# Interface mutations in an antibody Fv designed against an Hpt domain-containing protein

The target is an Hpt domain-containing protein from unclassified Lachnospiraceae.

Target sequence: MDLQTKMRLERLGMDVPSTLARFLDNEKMLIKFLKKFEADDNMVKLTAAIKGGDVKTAFEAAHVLKGISANLSLGNLNTLISEQTELLRKEHLTQAGKMLPEVQEAYDEAKQIISILKV

Starting Fv, numbered sequentially along each chain: VH: EVQLVESGGGLVKPGGSLKLSCAASGFTFSDYNMSWVRQTPEKRLEWVATINRRGKLKYYPDSVKGRFTISRDNAKNSLYLQMSSLRSEDTAMYYCARAIYDVGIGIYFDYWGQGTSVTVSS VL: EIVLTQSPALMAASPGEKVTITCSVSLSVGYNSLFWYQQKSETSPKPWIYGTSKLASGVPVRFSGSGSGTSYSLTISSMEAEDAATYYCQQYDFELITFGGGTKLEIK

The two are predicted to dock like this:
């Protein structure tokens, strides 16, 4: 993995050596799975559910994002979405809603960096 | 009016420590990411640290990583920079800045304070 | 390491002249965007241009920005005395945030 790619992934909160190890040191496999994240729509679902007061749907979308971010080692997003998921599990919708701007920023940062990764 | 007022600068010996403060007013402080940016005597601008709205994510360049800690207290509308193991190259005017993230464009600083001066000298 | 090289470091222009300041980036930045700040003597920097070409609030329309990849510019179509300042470029990609060395623009 070149230095440029490593630095971009580290900007997302990824521990690159340990993440590569989980992908059998296969950089192409890791990037392929990251590229699949570009098609994710769970942030749209999460936002709509919180604004619509649908705590159950919001929790389900957040829980999916928590799993995706953990599997891809998107540590910045995972830190924030994990806290938001727990608030939604407890049905603390107002507190979870206050987190939307920072969760959206971490999500958008991940999508932007992934979009410019070289295959 | 957005206002950012830095304080806590001064003269410090190499190896010393100093804590900078920034008082924010005129906006909802907890809605914004915040940064420290410094300007050297040679007039070069150097980013020092960024902290997200709730203080969960903190970012530093390698030049200060492990020596500087950014923090915030949203109840007091205050931003902090704890500096330790100071070196002569840390001599600068330190600005508190409001950081704007614009999706698809990046991060920029829309409001800057007046700065507080730090001199690291024997 | 990413280096932002501003050119020229110092220049002067008469009122009405066209001014072009450049920022060369040693590696192509991922967002294809650059930021510019204006700093006058004894003051802090102010946002001037963001997203390569978007003027910040209150910036006169005689200013424009352009560029992509590794080459960016700030242009003043007709120099005015109030435009005398130092201009800094900034990138957001490698090492998160870095600035150019500045271009000091003086009025003749």
């Amino acid at each position: 993995m070149d230095l440029q790619t490593k630095m971009r992934l580290e900007r997302l909160g990824m521990d690159v050596p340990s993440t590569l190890a989980r992908f059998l040191d296969n950089e192409k496999m890791l990037i392929k799975f990251l590229k699949k994240f570009e098609a994710d729509d769970n942030m749209v679902k999460l936002t709509a559910a919180i604004k619509g007061g649908d705590v159950k749907t919001a929790f389900e979308a957040a829980h999916v994002l928590k799993g995706i971010s953990a599997n891809l080692s998107l540590g910045n997003l995972n830190t924030l979405i994990s806290e938001q998921t727990e608030l939604l599990r407890k049905e603390h919708l107002t507190q979870a809603g206050k987190m939307l701007p920072e969760v959206q920023e971490a999500y958008d940062e991940a999508k932007q960096i992934i979009s410019i990764l070289k295959v | 009016e957005v206002q950012l007022v830095e304080s806590g600068g001064g003269l410090v010996k190499p190896g010393g420590s100093l804590k900078l403060s920034c008082a924010a007013s005129g906006f909802t402080f907890s809605d914004y990411n915040m940064s420290w940016v410094r300007q050297t005597p040679e007039k070069r601008l150097e980013w020092v640290a960024t902290i997200n709205r709730r203080g969960k994510l903190k970012y530093y360049p390698d030049s200060v990583k492990g020596r500087f800690t950014i923090s915030r207290d949203n109840a007091k509308n205050s931003l902090y920079l704890q500096m330790s193991s100071l070196r002569s190259e840390d001599t600068a005017m330190y600005y508190c800045a409001r950081a704007i993230y614009d999706v698809g464009i990046g991060i920029y600083f829309d409001y800057w304070g007046q700065g507080t001066s730090v001199t690291v000298s024997s | 390491e990413i280096v932002l090289t501003q050119s020229p470091a110092l220049m002067a222009a008469s009122p009405g002249e066209k001014v072009t300041i450049t920022c060369s980036v040693s590696l192509s930045v991922g967002y294809n965007s650059l930021f510019w700040y204006q700093q006058k003597s004894e003051t802090s920097p102010k946002p001037w241009i963001y997203g390569t070409s978007k003027l910040a609030s209150g910036v006169p329309v005689r200013f424009s920005g352009s560029g992509s990849g590794t080459s960016y510019s700030l242009t003043i179509s007709s120099m005015e005395a109030e435009d005398a300042a130092t201009y800094y470029c900034q990138q957001y990609d490698f090492e998160l945030i870095t600035f150019g060395g500045g271009t000091k623009l003086e009025i003749k």

All structures and changes in binding are computed predictions, not measurements.

## The heavy-chain loops and their light-chain neighbours

We first consider heavy R53Q with heavy Y101W, which leaves predicted binding about the same. Heavy Gln53 reduces a salt bridge with target Glu105 to a hydrogen bond. Heavy Tyr101 rests against that same glutamate, and the larger tryptophan extends to target Asp108 and Glu109, hydrogen-bonding to the latter. A loss and a gain may cancel. The starting design remains the parent sequence.

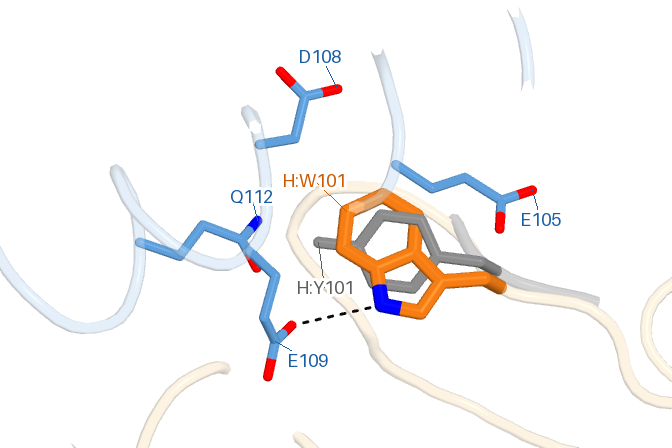
Heavy Y101W beside target Glu105, Asp108 and Glu109, with the old side chain in gray, the new one in orange and target residues in blue. Throughout, dashed lines are the polar contacts of just the one model drawn; the text goes by what most predictions agree on, which may be fewer bonds.

The mutant combining heavy K56H, heavy G104Y and light F94M is predicted to bind far worse and is dropped. In the parent sequence, heavy Lys56 pairs with target Glu83, heavy Gly104 grazes target Gln112, and light Phe94 lies against target Gln4 and Arg8. The mutant cannot be placed reliably on the target, so no new contacts are available to explain the loss.

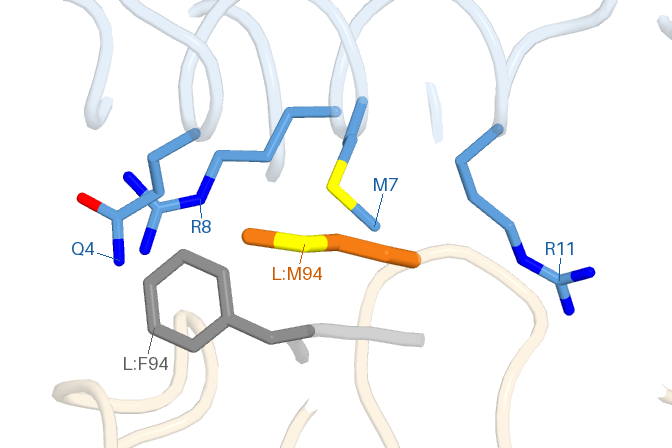
Light F94M with target Gln4, Met7, Arg8 and Arg11.

Light Y31L, Y92E and F94E are expected to make a much looser binder. They remove the aromatic rings that meet target Gln112, Arg11 and Arg8, respectively, and no dependable binding mode emerges. Light Tyr92 also hydrogen-bonds to target Glu109, which a glutamate in its place could repel.

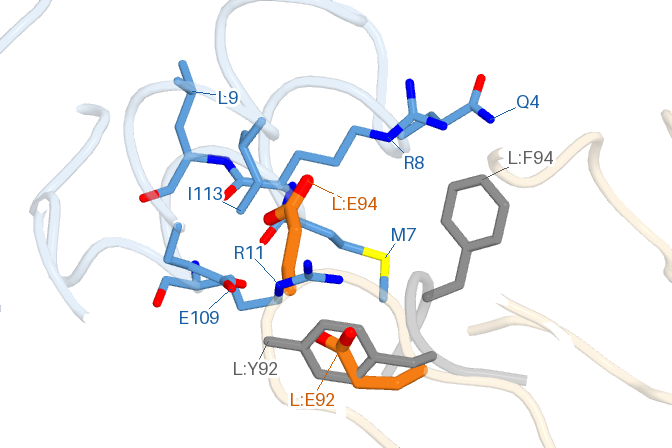
Light F94E and Y92E laid onto the earlier design's pose, near target Gln4, Arg8, Arg11 and Glu109.

The binder with heavy K56L and Y101W falls far short of the parent sequence in predicted binding. Leucine cannot keep the lysine's salt bridge to target Glu83, while the tryptophan has already appeared in a neutral mutant. The modelled complex is too uncertain, however, to show whether the lost charge or the combination is responsible.

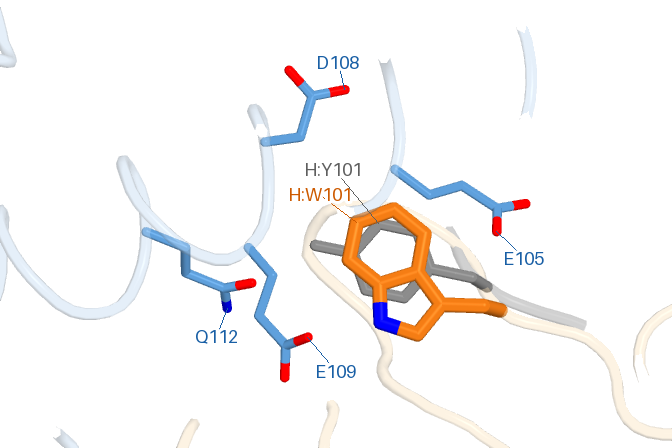
Heavy Y101W with target Glu105, Asp108, Glu109 and Gln112.

Heavy Y101W with light G30V pushes predicted binding sharply upward. The indole again spreads across target Glu105, Asp108 and Glu109. Where light Gly30 hardly reaches the target, valine sits against target Gln112 and Ile116, and neighbouring light Tyr31 gains a hydrogen bond to target Glu109. Fuller nonpolar coverage of this helix plausibly outweighs some packing lost elsewhere. Both mutations enter the parent sequence.

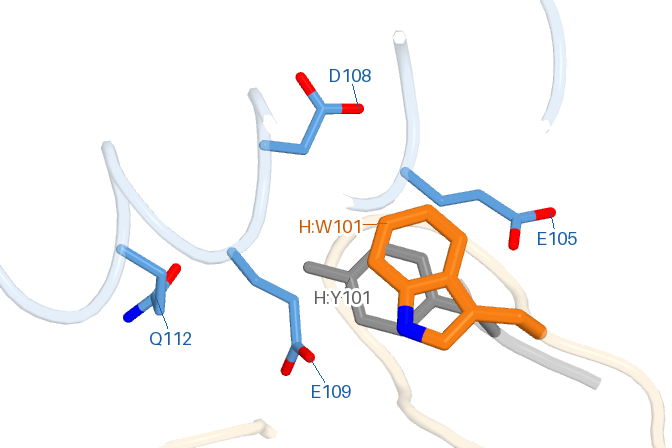
Heavy Y101W alongside target Glu105, Asp108, Glu109 and Gln112.

## CDR-L3 and the surrounding charged surface

We turn to light D93E with light E95L, which greatly weakens predicted binding. Light Asp93 forms salt bridges with target Arg8 and Arg11, whereas the longer glutamate keeps only the bridge to Arg8. Light Leu95 removes a negative charge near target Glu109 but makes little contact, and light Tyr31 loses its hydrogen bond to that glutamate. The arginine pair may require the shorter reach of aspartate as well as its charge.

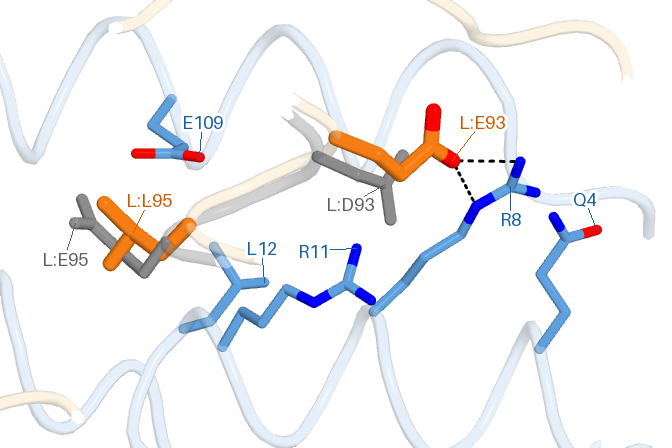
Light D93E and E95L with target Arg8, Arg11 and Glu109.

The mutant carrying heavy R53S, heavy L57P and light E95R is discarded, with far poorer computed binding. Light Arg95 replaces a like-charge approach with salt bridges to target Glu105 and Glu109. However, heavy Ser53 trades the bridge to target Glu105 for a hydrogen bond to target Glu102, heavy Pro57 loses target Thr79, and light Val30 leaves target Ile116. The new ion pairs apparently do not compensate.

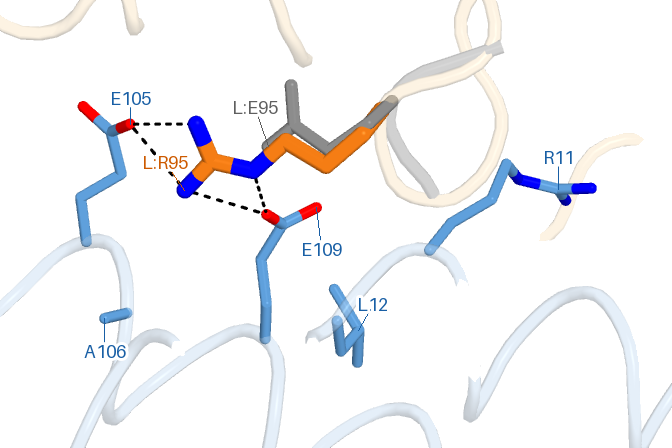
Light E95R with target Arg11, Glu105 and Glu109.

Heavy Y59F with light Y92F and F94Q is expected to loosen binding greatly. The phenylalanines lack the hydroxyls that link heavy Tyr59 to target Asn76 and light Tyr92 to target Glu109. Glutamine puts a polar group where light Phe94 now contacts target Leu12 and Ile113. Any of these could matter, but the mutant has no trustworthy docked structure.

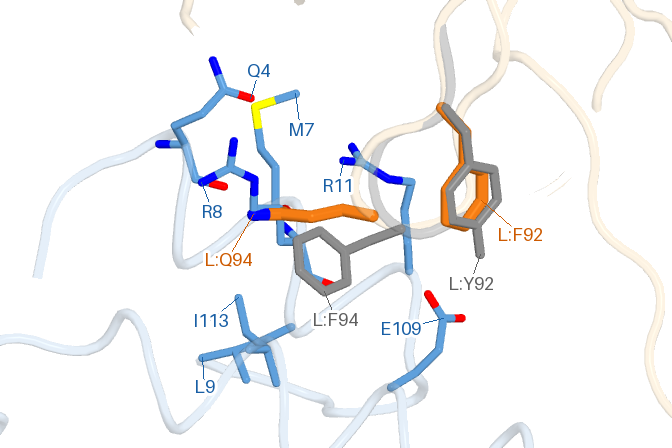
Light F94Q and Y92F laid onto the earlier design's pose, near target Arg8, Arg11, Glu109 and Ile113.

The binder with light Y31H and E95D is predicted to underperform the parent sequence by a wide margin. Light His31 still meets target Gln112 but loses the hydrogen bond to target Glu109, probably because it is shorter than tyrosine. Light Asp95 stays acidic and only brushes target Met7. Light Phe94 also loses its backbone hydrogen bond to target Arg11, suggesting that the loop shifts.

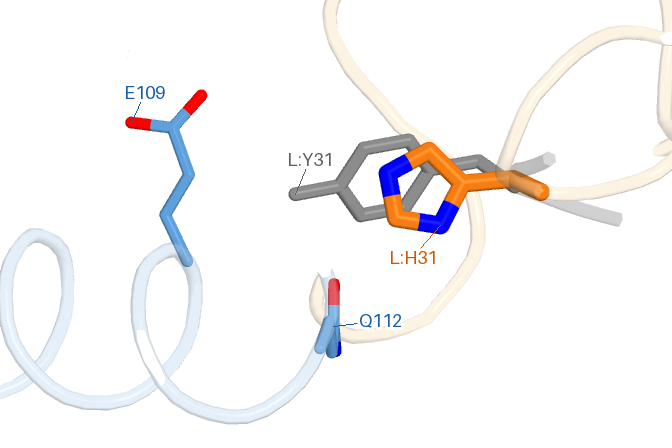
Light Y31H with target Glu109 and Gln112.

## Contacts around target Glu102, Glu105 and Glu109

Taken together, heavy N33K, light V29S and light E95G move predicted binding upward. Heavy Asn33 scarcely contacts target Glu105 in the parent sequence, whereas the longer, positive lysine forms a salt bridge with it. Light Gly95 removes the acid near target Glu109, and light Ser29 makes only marginal contact with target Arg8. A better charge match is the likely reason, although no mutation is tested alone. All three are carried forward.

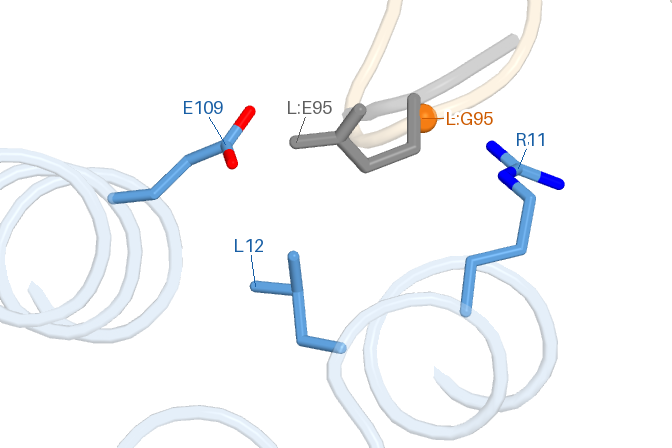
Light E95G with target Arg11, Leu12 and Glu109.

Next we consider heavy K33D with light S29T and L96G, which severely impairs predicted binding. Heavy Asp33 turns the attraction to target Glu105 into a probable repulsion. Light Gly96 gives up the leucine's packing against target Arg11, while light Thr29 stays as peripheral as serine. The charge reversal and the lost packing are both plausible causes.

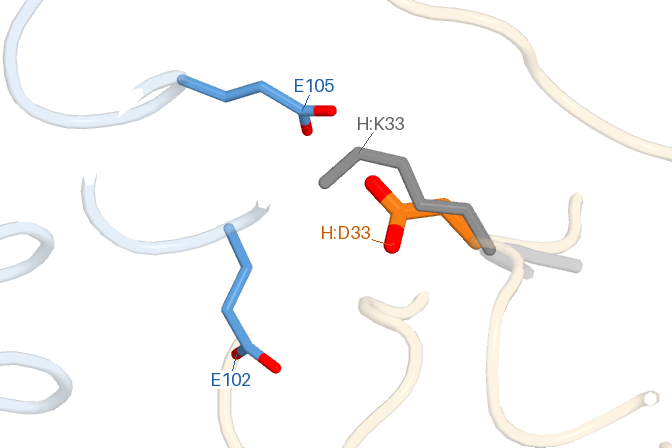
Heavy K33D with target Glu102 and Glu105.

The mutant with heavy K33N, heavy R53V and light Y31F is modelled as binding far worse and is set aside. Neither heavy position retains its salt bridge to target Glu105, although Asn33 forms a hydrogen bond there. Light Phe31 still lies against target Gln112 but has no hydroxyl for target Glu109. A salt bridge gained between heavy Arg54 and target Glu102 seems insufficient to offset these losses.

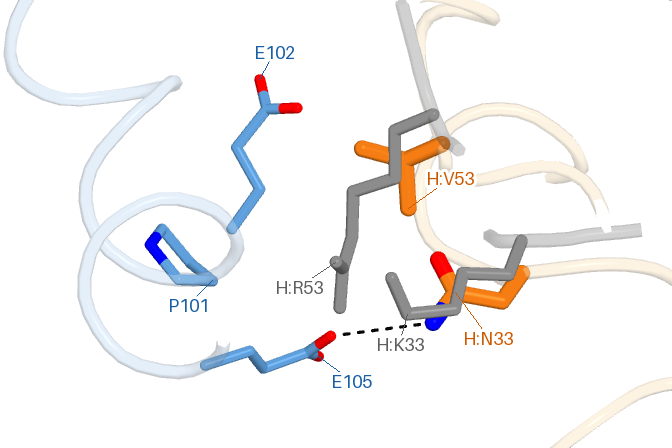
Heavy R53V and K33N with target Pro101, Glu102 and Glu105.

Heavy R53G, heavy W101Y and light G95R are expected to give a much looser binder. Heavy Gly53 forfeits the arginine's bonds to target Glu102 and Glu105, while heavy Tyr101 meets the same residues as tryptophan with a smaller ring. Light Arg95 again pairs with target Glu105 and Glu109, but light Tyr92 no longer packs against the latter. Both mutants containing light Arg95 also lack heavy Arg53, so these effects cannot be separated.

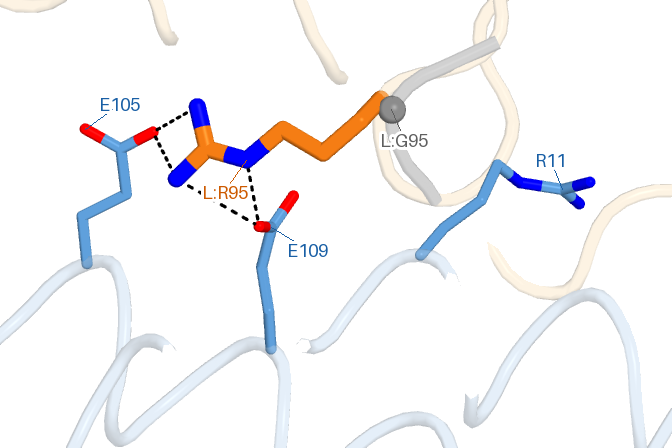
Light G95R with target Arg11, Glu105 and Glu109.

## The patches around target Leu80 and Arg8

The binder with heavy R53Q, heavy K56L and light F94V is predicted to outbind the parent sequence. Heavy Gln53 keeps a hydrogen bond to target Glu105 in place of the salt bridge. Heavy Lys56 has only glancing contacts by this stage, whereas leucine settles against target Leu80 and Glu83. Light Val94 retains target Arg8, Leu12 and Ile113 and adds packing with target Arg11 and Glu109, while light Val30 gains a backbone hydrogen bond to target Gln112.

Closer nonpolar fit may explain the gain, and all three mutations join the parent sequence. The contrast with the earlier heavy K56L mutant suggests a dependence on context, since here the lysine has no salt bridge to lose.

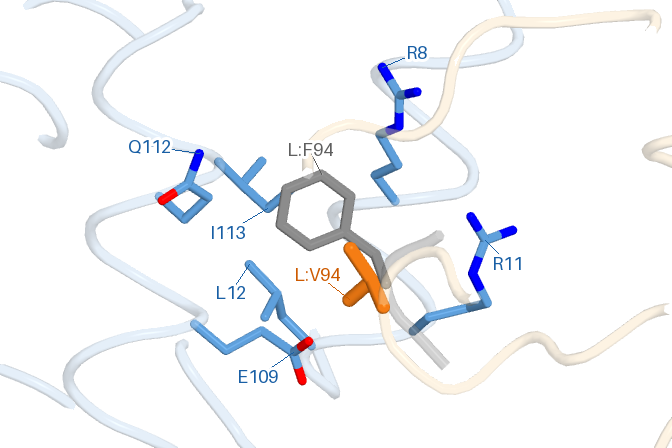
Light F94V with target Arg8, Arg11, Leu12, Glu109 and Ile113.

In combination, heavy L56R, light S29W and light D93W drive predicted binding steeply downward. Heavy Arg56 gains a salt bridge to target Glu83, and light Trp29 reaches target Ile113. Light Trp93, however, merely leans on target Arg8, abandoning the aspartate's salt bridges to target Arg8 and Arg11. Backbone hydrogen bonds from light Ser28 and Val30 also disappear, and these light-chain losses probably dominate.

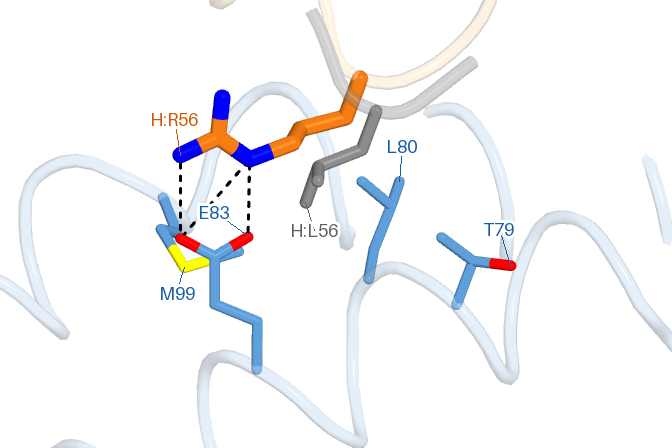
Heavy L56R with target Thr79, Leu80, Glu83 and Met99.

We now examine heavy S30R with light D93Y and L96P, which strongly reduces predicted binding. Heavy position 30 has no persistent target contact with either side chain. Light Tyr93 hydrogen-bonds to target Arg8 but offers the arginine pair no countercharge, and light Pro96 loses the leucine's contact with target Arg11. Weaker engagement of this basic patch is the likely cause.

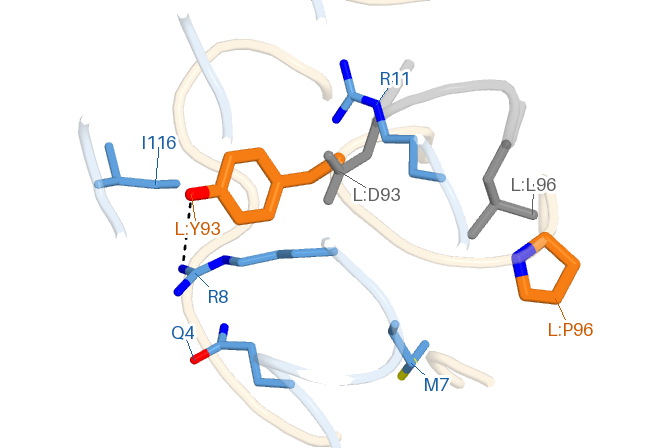
Light D93Y and L96P with target Met7, Arg8 and Arg11.

## The interface as a whole

The best design carries heavy N33K, R53Q, K56L and Y101W with light V29S, G30V, F94V and E95G. It is predicted to bind far better than the starting Fv, and its interface is modelled with confidence.

Final sequence: VH: EVQLVESGGGLVKPGGSLKLSCAASGFTFSDYKMSWVRQTPEKRLEWVATINQRGLLKYYPDSVKGRFTISRDNAKNSLYLQMSSLRSEDTAMYYCARAIWDVGIGIYFDYWGQGTSVTVSS VL: EIVLTQSPALMAASPGEKVTITCSVSLSSVYNSLFWYQQKSETSPKPWIYGTSKLASGVPVRFSGSGSGTSYSLTISSMEAEDAATYYCQQYDVGLITFGGGTKLEIK

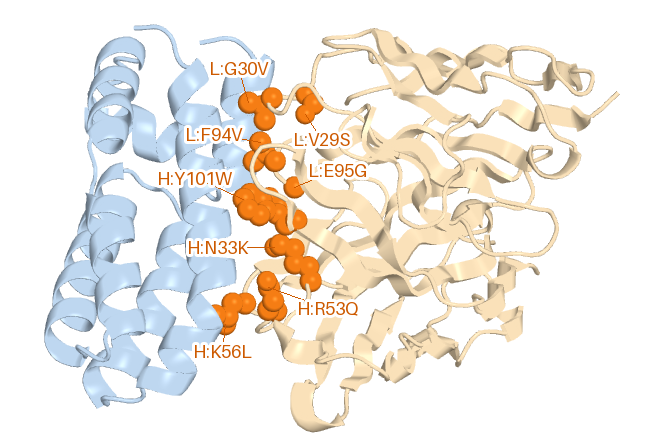
The whole final complex, with the target in pale blue, the binder in pale orange and side chains that differ from the start as orange spheres.

Because every mutant combines mutations, preferences at single positions are inferences. Along the target's acidic helix, from Glu102 to Glu109, the predictions favor positive charge, hydrogen-bond donors and broad rings. These come from lysine at heavy 33, glutamine or arginine at heavy 53, tryptophan at heavy 101 and tyrosines at light 31 and 92. At target Arg8 and Arg11, they favor aspartate at light 93, supported by leucine at light 96.

The nonpolar patches appear to suit modest aliphatic side chains: valines at light 30 and 94 for the region around target Leu12, Ile113 and Ile116, and leucines at heavy 56 and 57 for target Leu80. At light 95, glycine avoids both bulk and repulsion.

The predictions argue against placing acids near target Glu105 or Glu109, replacing light Asp93 or Leu96, removing the tyrosine hydroxyls that reach target Glu109, and putting polar side chains at light 94. They also disfavor gaining a new salt bridge at the expense of these established contacts.